# Substitutions in a minibinder against adenine phosphoribosyltransferase

The target is a bacterial adenine phosphoribosyltransferase.

Target sequence: MTADEPSLTLLRSKVRDIPNFPAPGILFKDITPLLSDHLAMDAALSLLAQAVKDLTFDVIAAPEARGFILAAPLARHCRVGLALIRKPGKLPAATLSHTYSLEYGNDTLEMHADSFEGMDLPRVLIVDDVLATGGTAAAAAELIKSAGGVPIGLAVLIELAALNGRKTLSDVAVRSVLNY

Starting binder sequence: SSEEKYRRFKKILKDLLEGGGYSKENAKSAKQQFIDMRPSLDDPEQAEELRDMVRELLRKSREAHQ

Co-folded model of the target and the binder:
């Protein structure tokens, strides 16, 4: 048992399986019990910070909505800023957008065109709660590049290994805390 | 190869920095080229060296247009 094992056991105990959500055949990993427990939340953030300790980055970027919840306190801990990635129409100023394919149709993500204003080639860590297929994170990486940043990594609390998201994200370092 | 890409791009950046090639177009092109090539660079020290050279070119370009 590693020094992290008691923390991992705590975190797994706070992740709830919700079958057939949001659709039939999906097993949703619900982190709301983790978010509401300050000991679990503190352990999750500590393990995320440890997982990226060997990475050098200037700014964190995160997609809505659950990505924000982990990314904001992690950015504070790492003493870097946070760039938001949102669905269309949610950001109040000029945006860059990237559209990517889903099994049923397309989805679009946006970020502010000036997200990296005043930075020259910032190294960007992407933070999200779950790595499934990697589609959202890959779209985030494309947005970051179009805004003038350099995506160097992805940090997630939960990795669903069977969905092979790491293969989708071969261009960045992938770090995960819990593997399912 | 990663080593060939590094050597070629370093020479381009060095020529621009030494030759006063600080146009906005040159600086923007160098920035985009680094972003696109970064995943192909195996050596992190080489990647950081190239990043620093592009950042210097961007700085000089801003100074030239004050």
């Amino acid at each position: 048992m590693t020094a992290d094992e008691p923390s991992l056991t705590l975190l797994r105990s706070k992740v709830r399986d919700i079958p057939n959500f949001p659709a039939p055949g999906i097993l949703f990993k619900d982190i709301t019990p983790l978010l509401s427990d300050h000991l679990a939340m503190d352990a999750a953030l500590s393990l995320l910070a440890q997982a990226v300790k060997d990475l050098t980055f200037d700014v964190i970027a995160a997609p809505e909505a659950r990505g924000f919840i982990l990314a904001a306190p992690l950015a504070r801990h790492c003493r870097v800023g946070l760039a938001l990635i949102r669905k269309p129409g949610k950001l109040p100023a000029a945006t860059l957008s990237h559209t990517y394919s889903l099994e049923y149709g397309n989805d679009t993500l946006e970020m502010h065109a000036d997200s990296f204003e005043g930075m020259d080639l910032p190294r960007v860590l992407i933070v999200d709660d779950v790595l499934a297929t990697g589609g959202t994170a890959a779209a985030a990486a494309e947005l970051i590049k179009s805004a003038g940043g350099v995506p160097i990594g992805l940090a997630v609390l939960i990795e669903l290994a069977a969905l092979n998201g790491r293969k989708t994200l071969s261009d960045v370092a992938v770090r995960s805390v819990l593997n399912y | 190869s990663s080593e060939e890409k590094y050597r070629r791009f370093k020479k381009i950046l060095k020529d621009l920095l030494e030759g006063g090639g600080y146009s906005k177009e040159n600086a923007k092109s160098a920035k985009q080229q680094f972003i696109d090539m970064r995943p192909s660079l195996d050596d992190p020290e080489q990647a950081e060296e190239l990043r620093d050279m592009v950042r210097e070119l961007l700085r000089k370009s801003r100074e030239a247009h004050q």

All structures and binding outcomes described here are computed predictions, not measurements.

1. The binder's Leu58, on helix 3, rests against the target's Asp120. What does L58I do? Predicted binding is about the same, and the starting design remains the running best. Ile58 also rests against Asp120, so this contact seems indifferent to where the side chain branches.

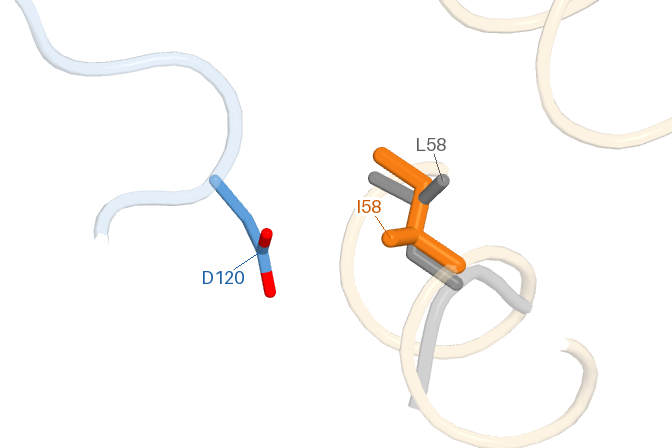
L58I beside the target's Asp120, with the old side chain in gray, the new one in orange and the target in blue. Throughout, dashed lines are the polar contacts of just the one model drawn; the text follows the consensus of the predictions, so the two can differ.

2. On the same helix, Val54 touches the target's Leu121, while Leu58 meets its Asp120. How does V54A+L58M fare? Predicted affinity increases, and this becomes the running best. Ala54 only grazes Leu121, but Met58 lies against both Asp120 and Leu121. The flexible methionine may cover the target's leucine from a better angle, though the round does not separate the two substitutions.

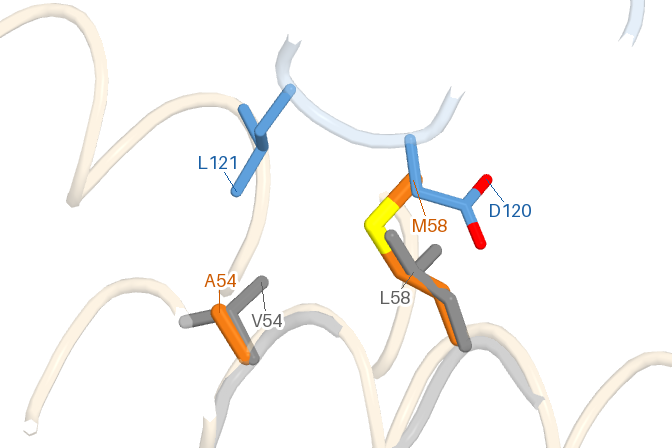
V54A+L58M with the target's Asp120 and Leu121.

3. Phe34, on binder helix 2, sits against the target's Leu121 and Val150, and Met58 covers its Asp120 and Leu121. What follows from F34L+M58K? Predicted binding is far weaker, and the pair is dropped. The binder cannot be placed reliably on the target. Shrinking one nonpolar side chain and putting a charge in place of the other may break up the cover around Leu121.

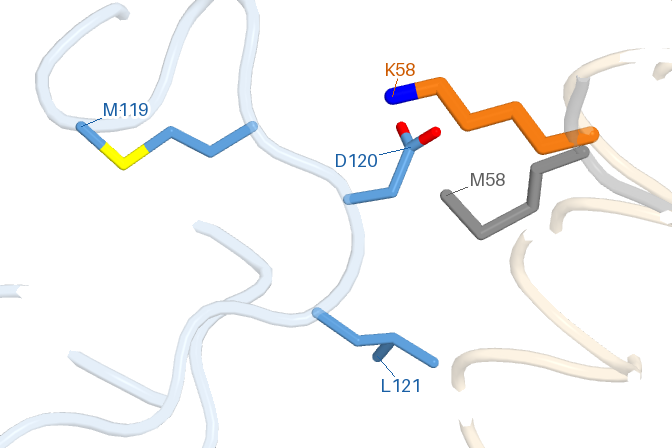
M58K laid onto the earlier design's pose, near the target's Met119, Asp120 and Leu121.

4. The binder's Arg38 leans on the target's Val150. Does R38Y help or hurt? It is computed to be favorable and joins the running best. Tyr38 keeps Val150 and also reaches the target's Ile152, although binder Glu48 loses some close contact with target Arg123. An aromatic ring probably suits these nonpolar loop residues better than a charged side chain does.

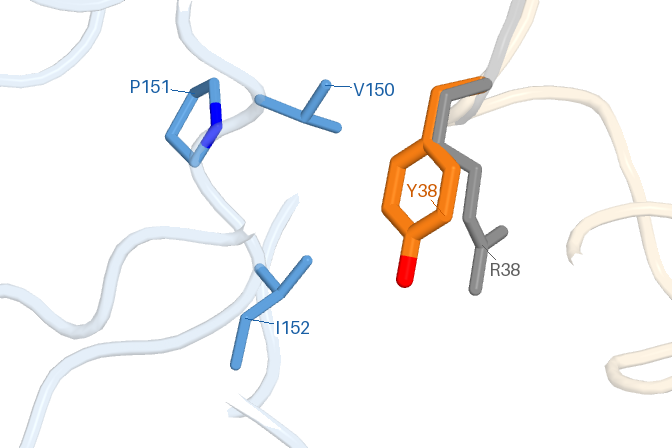
R38Y with the target's Val150, Pro151 and Ile152.

5. The binder's Glu48 and Arg62 form salt bridges with the target's Arg123 and Asp120, respectively. What happens with E48K+R62Q? The variant comes out far behind in the prediction. Lys48 has no lasting contact with the target, and Gln62 only brushes Asp120. Losing both bridges is the likely cause, and Arg123 may also repel the lysine.

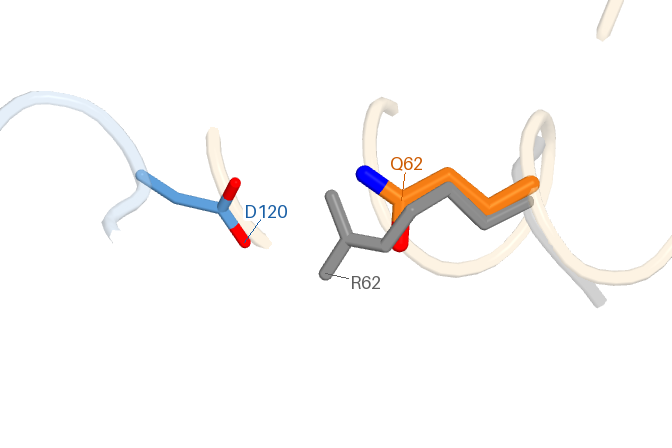
R62Q beside the target's Asp120.

6. The binder's Arg51 forms a salt bridge with the target's Asp58, hydrogen-bonds to the backbone of its Leu121, and lies against Leu121 and the similarly charged Arg123. Binder Arg62 pairs with target Asp120. What is the effect of R51A+R62I? Predicted affinity decreases sharply, and no dependable bound arrangement emerges. Neither new side chain can form a salt bridge or hydrogen bond, which plausibly leaves helix 3 poorly anchored.

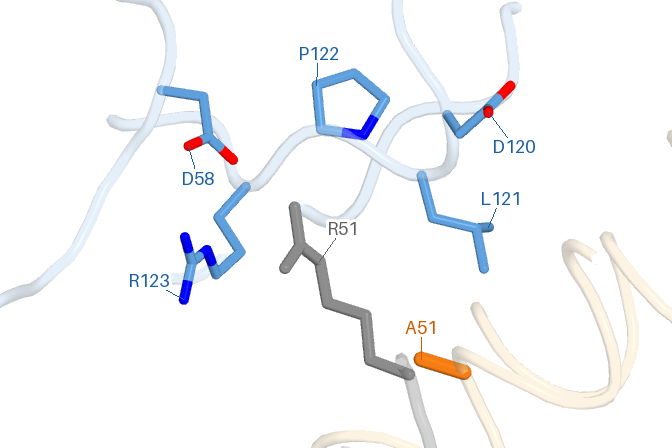
R51A with the target's Asp58, Leu121 and Arg123.

7. Unlike Arg51, with its hold on the target's Asp58 and Leu121, the binder's Arg59 hardly reaches target Asp120. Where does R51I+R59Q land? It is a much poorer predicted binder than the running best. Ile51 touches the target's Leu121 and Arg123 but makes no polar bonds. Binder Arg55 takes over the links to Asp58 and the Leu121 backbone, giving up its packing against Leu121 and nearing the positive Arg123. This rearrangement appears to be inadequate compensation.

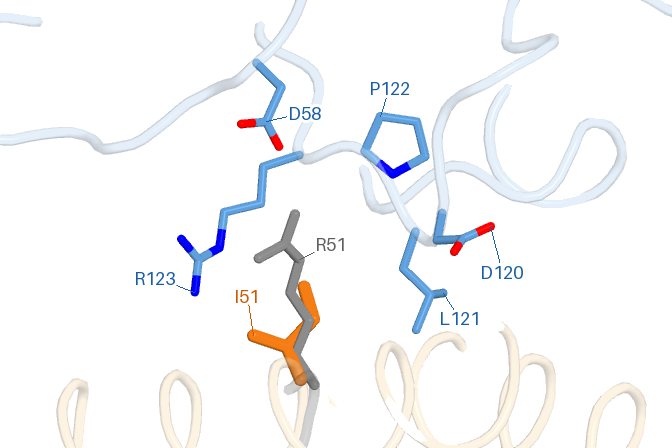
R51I among the target's Asp58, Leu121 and Arg123.

8. The binder's Phe34 spans the target's Leu121 and Val150, while Ala54 scarcely meets that leucine. How does F34L+A54V compare? Predicted binding is weaker. Leu34 keeps Leu121 but loses Val150, Val54 regains Leu121, and binder Glu48 settles against target Arg123. The ring's reach to Val150 may matter more than these gains, though restoring the valine could carry its own cost.

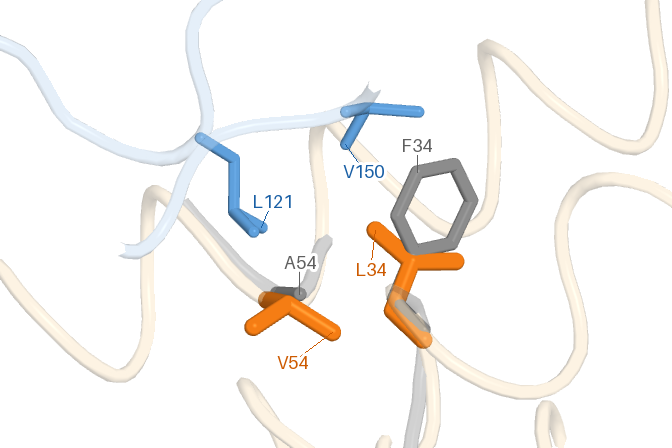
F34L+A54V with the target's Leu121 and Val150.

9. The binder's Tyr38 lies on the target's Val150 and Ile152, and Arg59 skims its Asp120. What comes of Y38F+R59Y? The pair is computed to be strongly unfavorable. Phe38 keeps the same partners, and Tyr59 makes no persistent target contact. The contacts do not explain so large a loss, and either substitution could be responsible.

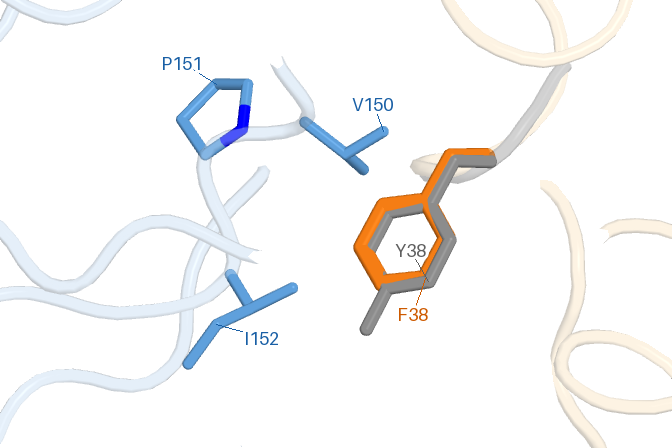
Y38F beside the target's Val150, Pro151 and Ile152.

10. Neither Ile12 on binder helix 1 nor Asp52 on helix 3 is in steady contact with the target. What does I12E+D52E do? It comes out ahead in the prediction and becomes the running best. Neither glutamate engages the target, so the contacts offer no explanation. An effect on the binder's own fold or overall charge is possible, since glutamate generally suits helices better than aspartate and I12E adds a negative charge.

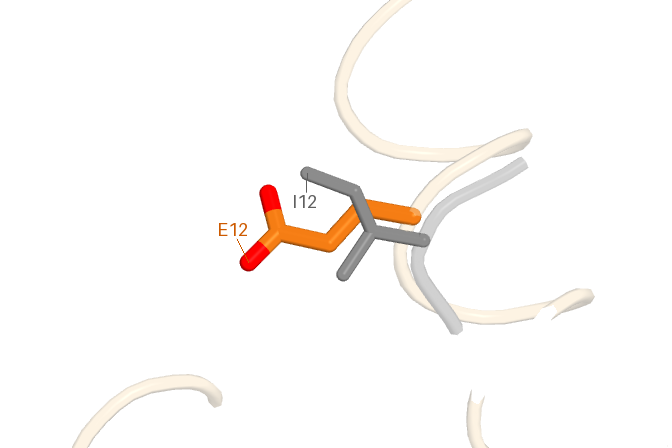
I12E, with no target residue near enough to be drawn.

11. The binder's Arg51 and Arg62 pair with the target's Asp58 and Asp120. How does R51D+R62H turn out? Predicted affinity decreases greatly, and the binder's position on the target becomes uncertain. Asp51 would bring a negative charge toward Asp58, and a mostly neutral histidine is probably a weak stand-in for arginine beside Asp120.

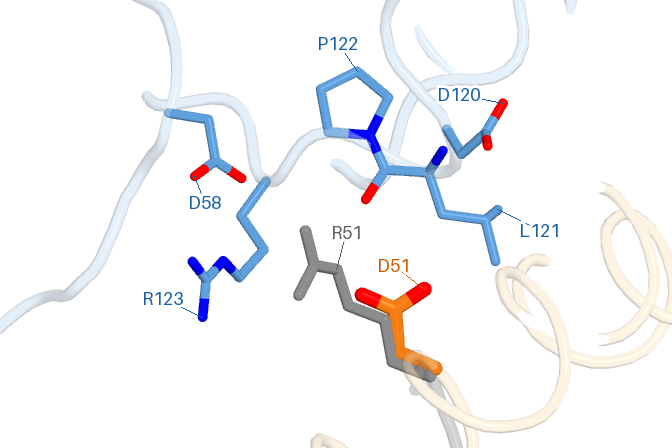
R51D laid onto the earlier design's pose, with the target's Asp58, Leu121 and Arg123.

12. From within helix 2, the binder's Tyr38 covers the target's Val150 and Ile152. What is the result of Y38P? Predicted binding is much weaker. Pro38 has no sustained contact with the target. The loss of the ring's packing is a likely cause, and proline, which lacks a backbone NH, may also distort the helix.

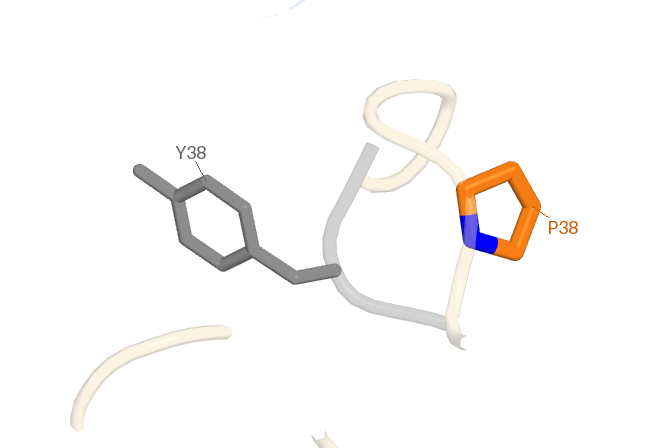
Y38P with the old binder laid onto the new pose, and no target residue near enough to be drawn.

13. The binder's Arg51 sits among the target's Asp58, Leu121 and Arg123, with binder Ala54 at the edge of Leu121. How does R51W+A54W perform? It comes out far behind in the prediction, with no trustworthy placement of the binder. Two bulky rings about a helical turn apart may crowd Leu121, and tryptophan cannot supply the salt bridge to Asp58.

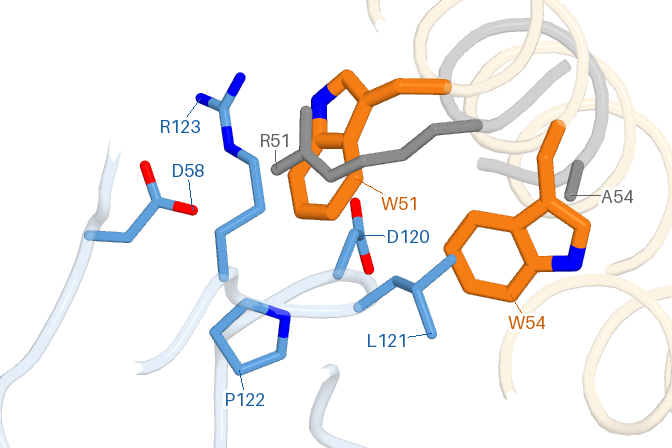
R51W+A54W with the target's Asp58 and Asp120 through Arg123.

14. Binder Arg51 bonds to the target's Asp58 and Leu121 backbone. Binder Arg55 hydrogen-bonds to the target's Asp120 backbone and lies along Asp120 and Leu121. What does R51Y+R55M bring? The result is a far poorer predicted binder. Tyr51 hydrogen-bonds to both Asp58 and the Leu121 backbone, and Met55 keeps the packing but loses the hydrogen bond. Binder Lys31 now bonds to the Asp120 backbone, and binder Ile35 reaches target Gly149. With so much contact retained, the missing positive charges are a plausible cause.

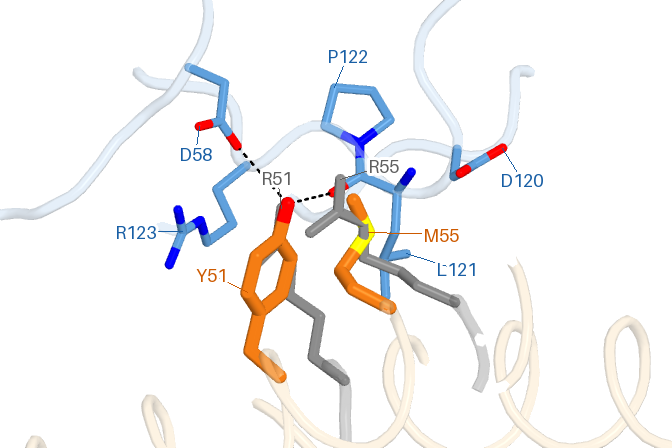
R51Y+R55M near the target's Asp58, Asp120, Leu121 and Arg123.

15. The binder's Lys31 rests on the target's Leu121 and Gly148, and Arg51 links to its Asp58 and Leu121. Is K31Y+R51Q a gain or a loss? It is computed to be highly unfavorable, and the prediction settles on no reliable complex. Glutamine lacks the charge to pair with Asp58, and a rigid ring may fit poorly where the flexible lysine lay.

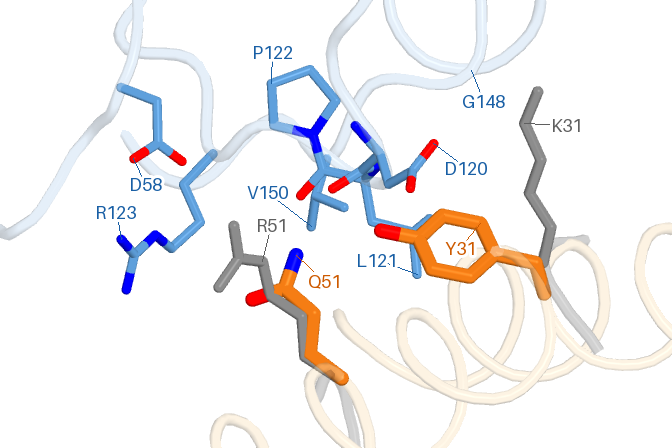
K31Y+R51Q laid onto the earlier design's pose, with the target's Asp58, Leu121, Arg123, Gly148 and Val150.

16. Binder Arg51 bridges to target Asp58, and binder Met58 lies across target Asp120 and Leu121. What happens with R51M+M58Y? Predicted affinity decreases steeply. Met51 touches only target Arg123, and Tyr58 only Asp120. Binder Arg55 gains a bond to the Leu121 backbone but approaches the positive Arg123, while binder Ile35 adds target Gly149. The lost salt bridge and the retreat of both substituted positions from Leu121 probably outweigh these additions.

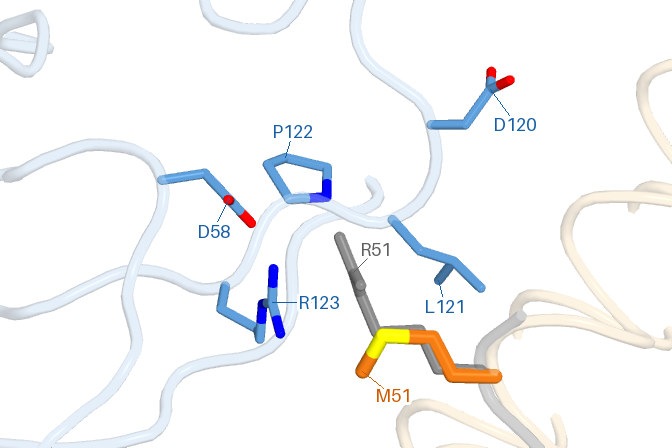
R51M with the target's Asp58, Leu121 and Arg123.

17. The binder's Ile35 nestles against the target's Leu121, Lys145 and Gly148. How does I35M fare? Predicted binding is far weaker. Met35 keeps Leu121 and Lys145 but loses Gly148. Along helix 2, Phe34, Tyr38 and Pro39 also part from the target's Val150, Ile152 and Asp171, respectively. This suggests that the compact, branched isoleucine seats the whole helix in a way the longer methionine cannot.

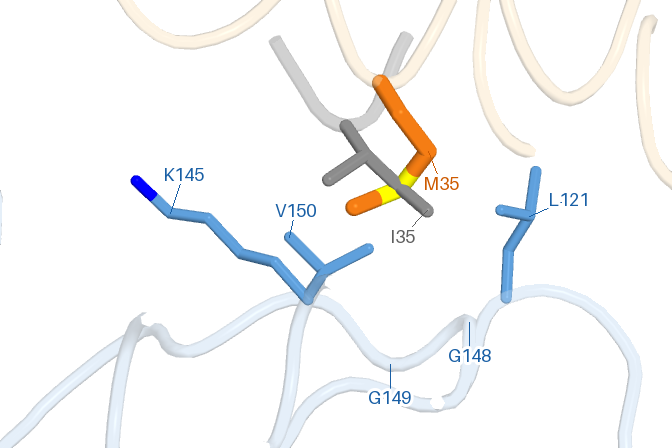
I35M with the target's Leu121, Lys145 and Gly148 through Val150.

18. The binder's Arg55 runs along the target's Asp120 and Leu121 and hydrogen-bonds to the Asp120 backbone. What does R55E do? It comes out behind in the prediction. Glu55 keeps the packing and bonds to the Leu121 backbone, but puts a negative charge near Asp120. Binder Lys31 picks up the Asp120 backbone, while Arg51 loses its bridge to target Asp58 and Met58 leaves Leu121. Charge repulsion probably unsettles the neighboring contacts.

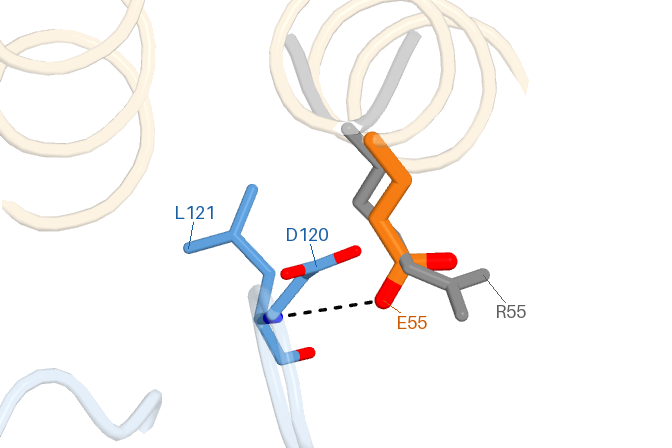
R55E beside the target's Asp120 and Leu121.

The best design overall is the running best from round 10, carrying I12E+R38Y+D52E+V54A+L58M. Its predicted binding is far stronger than that of the starting design, and its interface is modelled with confidence.

Final binder sequence: SSEEKYRRFKKELKDLLEGGGYSKENAKSAKQQFIDMYPSLDDPEQAEELREMARELMRKSREAHQ

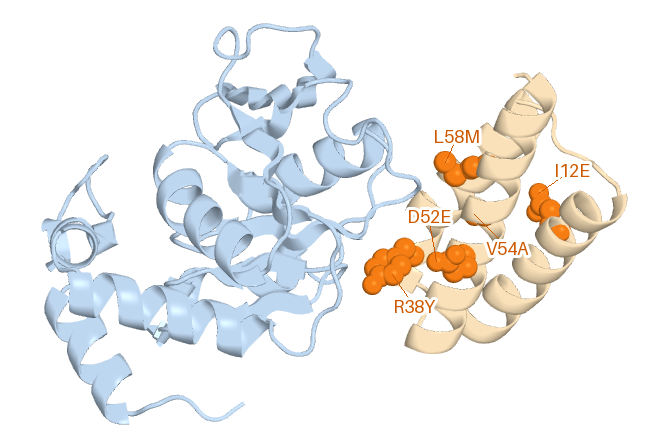
The whole final complex, with the target in pale blue, the binder in pale orange and the side chains that differ from the start as orange spheres.

The predictions favor a binder that surrounds the target's Leu121 with nonpolar surface and extends that cover to its Val150 and Ile152. On binder helix 2, this means a branched Ile35 and aromatic rings at Phe34 and Tyr38, flanked by Lys31 and Pro39. Positions 35 and 38 have the clearest support, because each is changed alone. On helix 3, a small Ala54 and a flexible Met58 are favored as a pair, as are Glu12 and Glu52 away from the interface.

Around this patch, the predictions favor complementary charges: binder Arg51 against target Asp58, Arg55 and Arg62 beside target Asp120, and Glu48 against target Arg123. Every variant lacking Arg51 is a far poorer predicted binder, although each also carries a second substitution. The changes to avoid, by these predictions, are removing or reversing those charges, placing proline at position 38, swapping Ile35 for methionine and, less certainly, trimming Phe34 to leucine.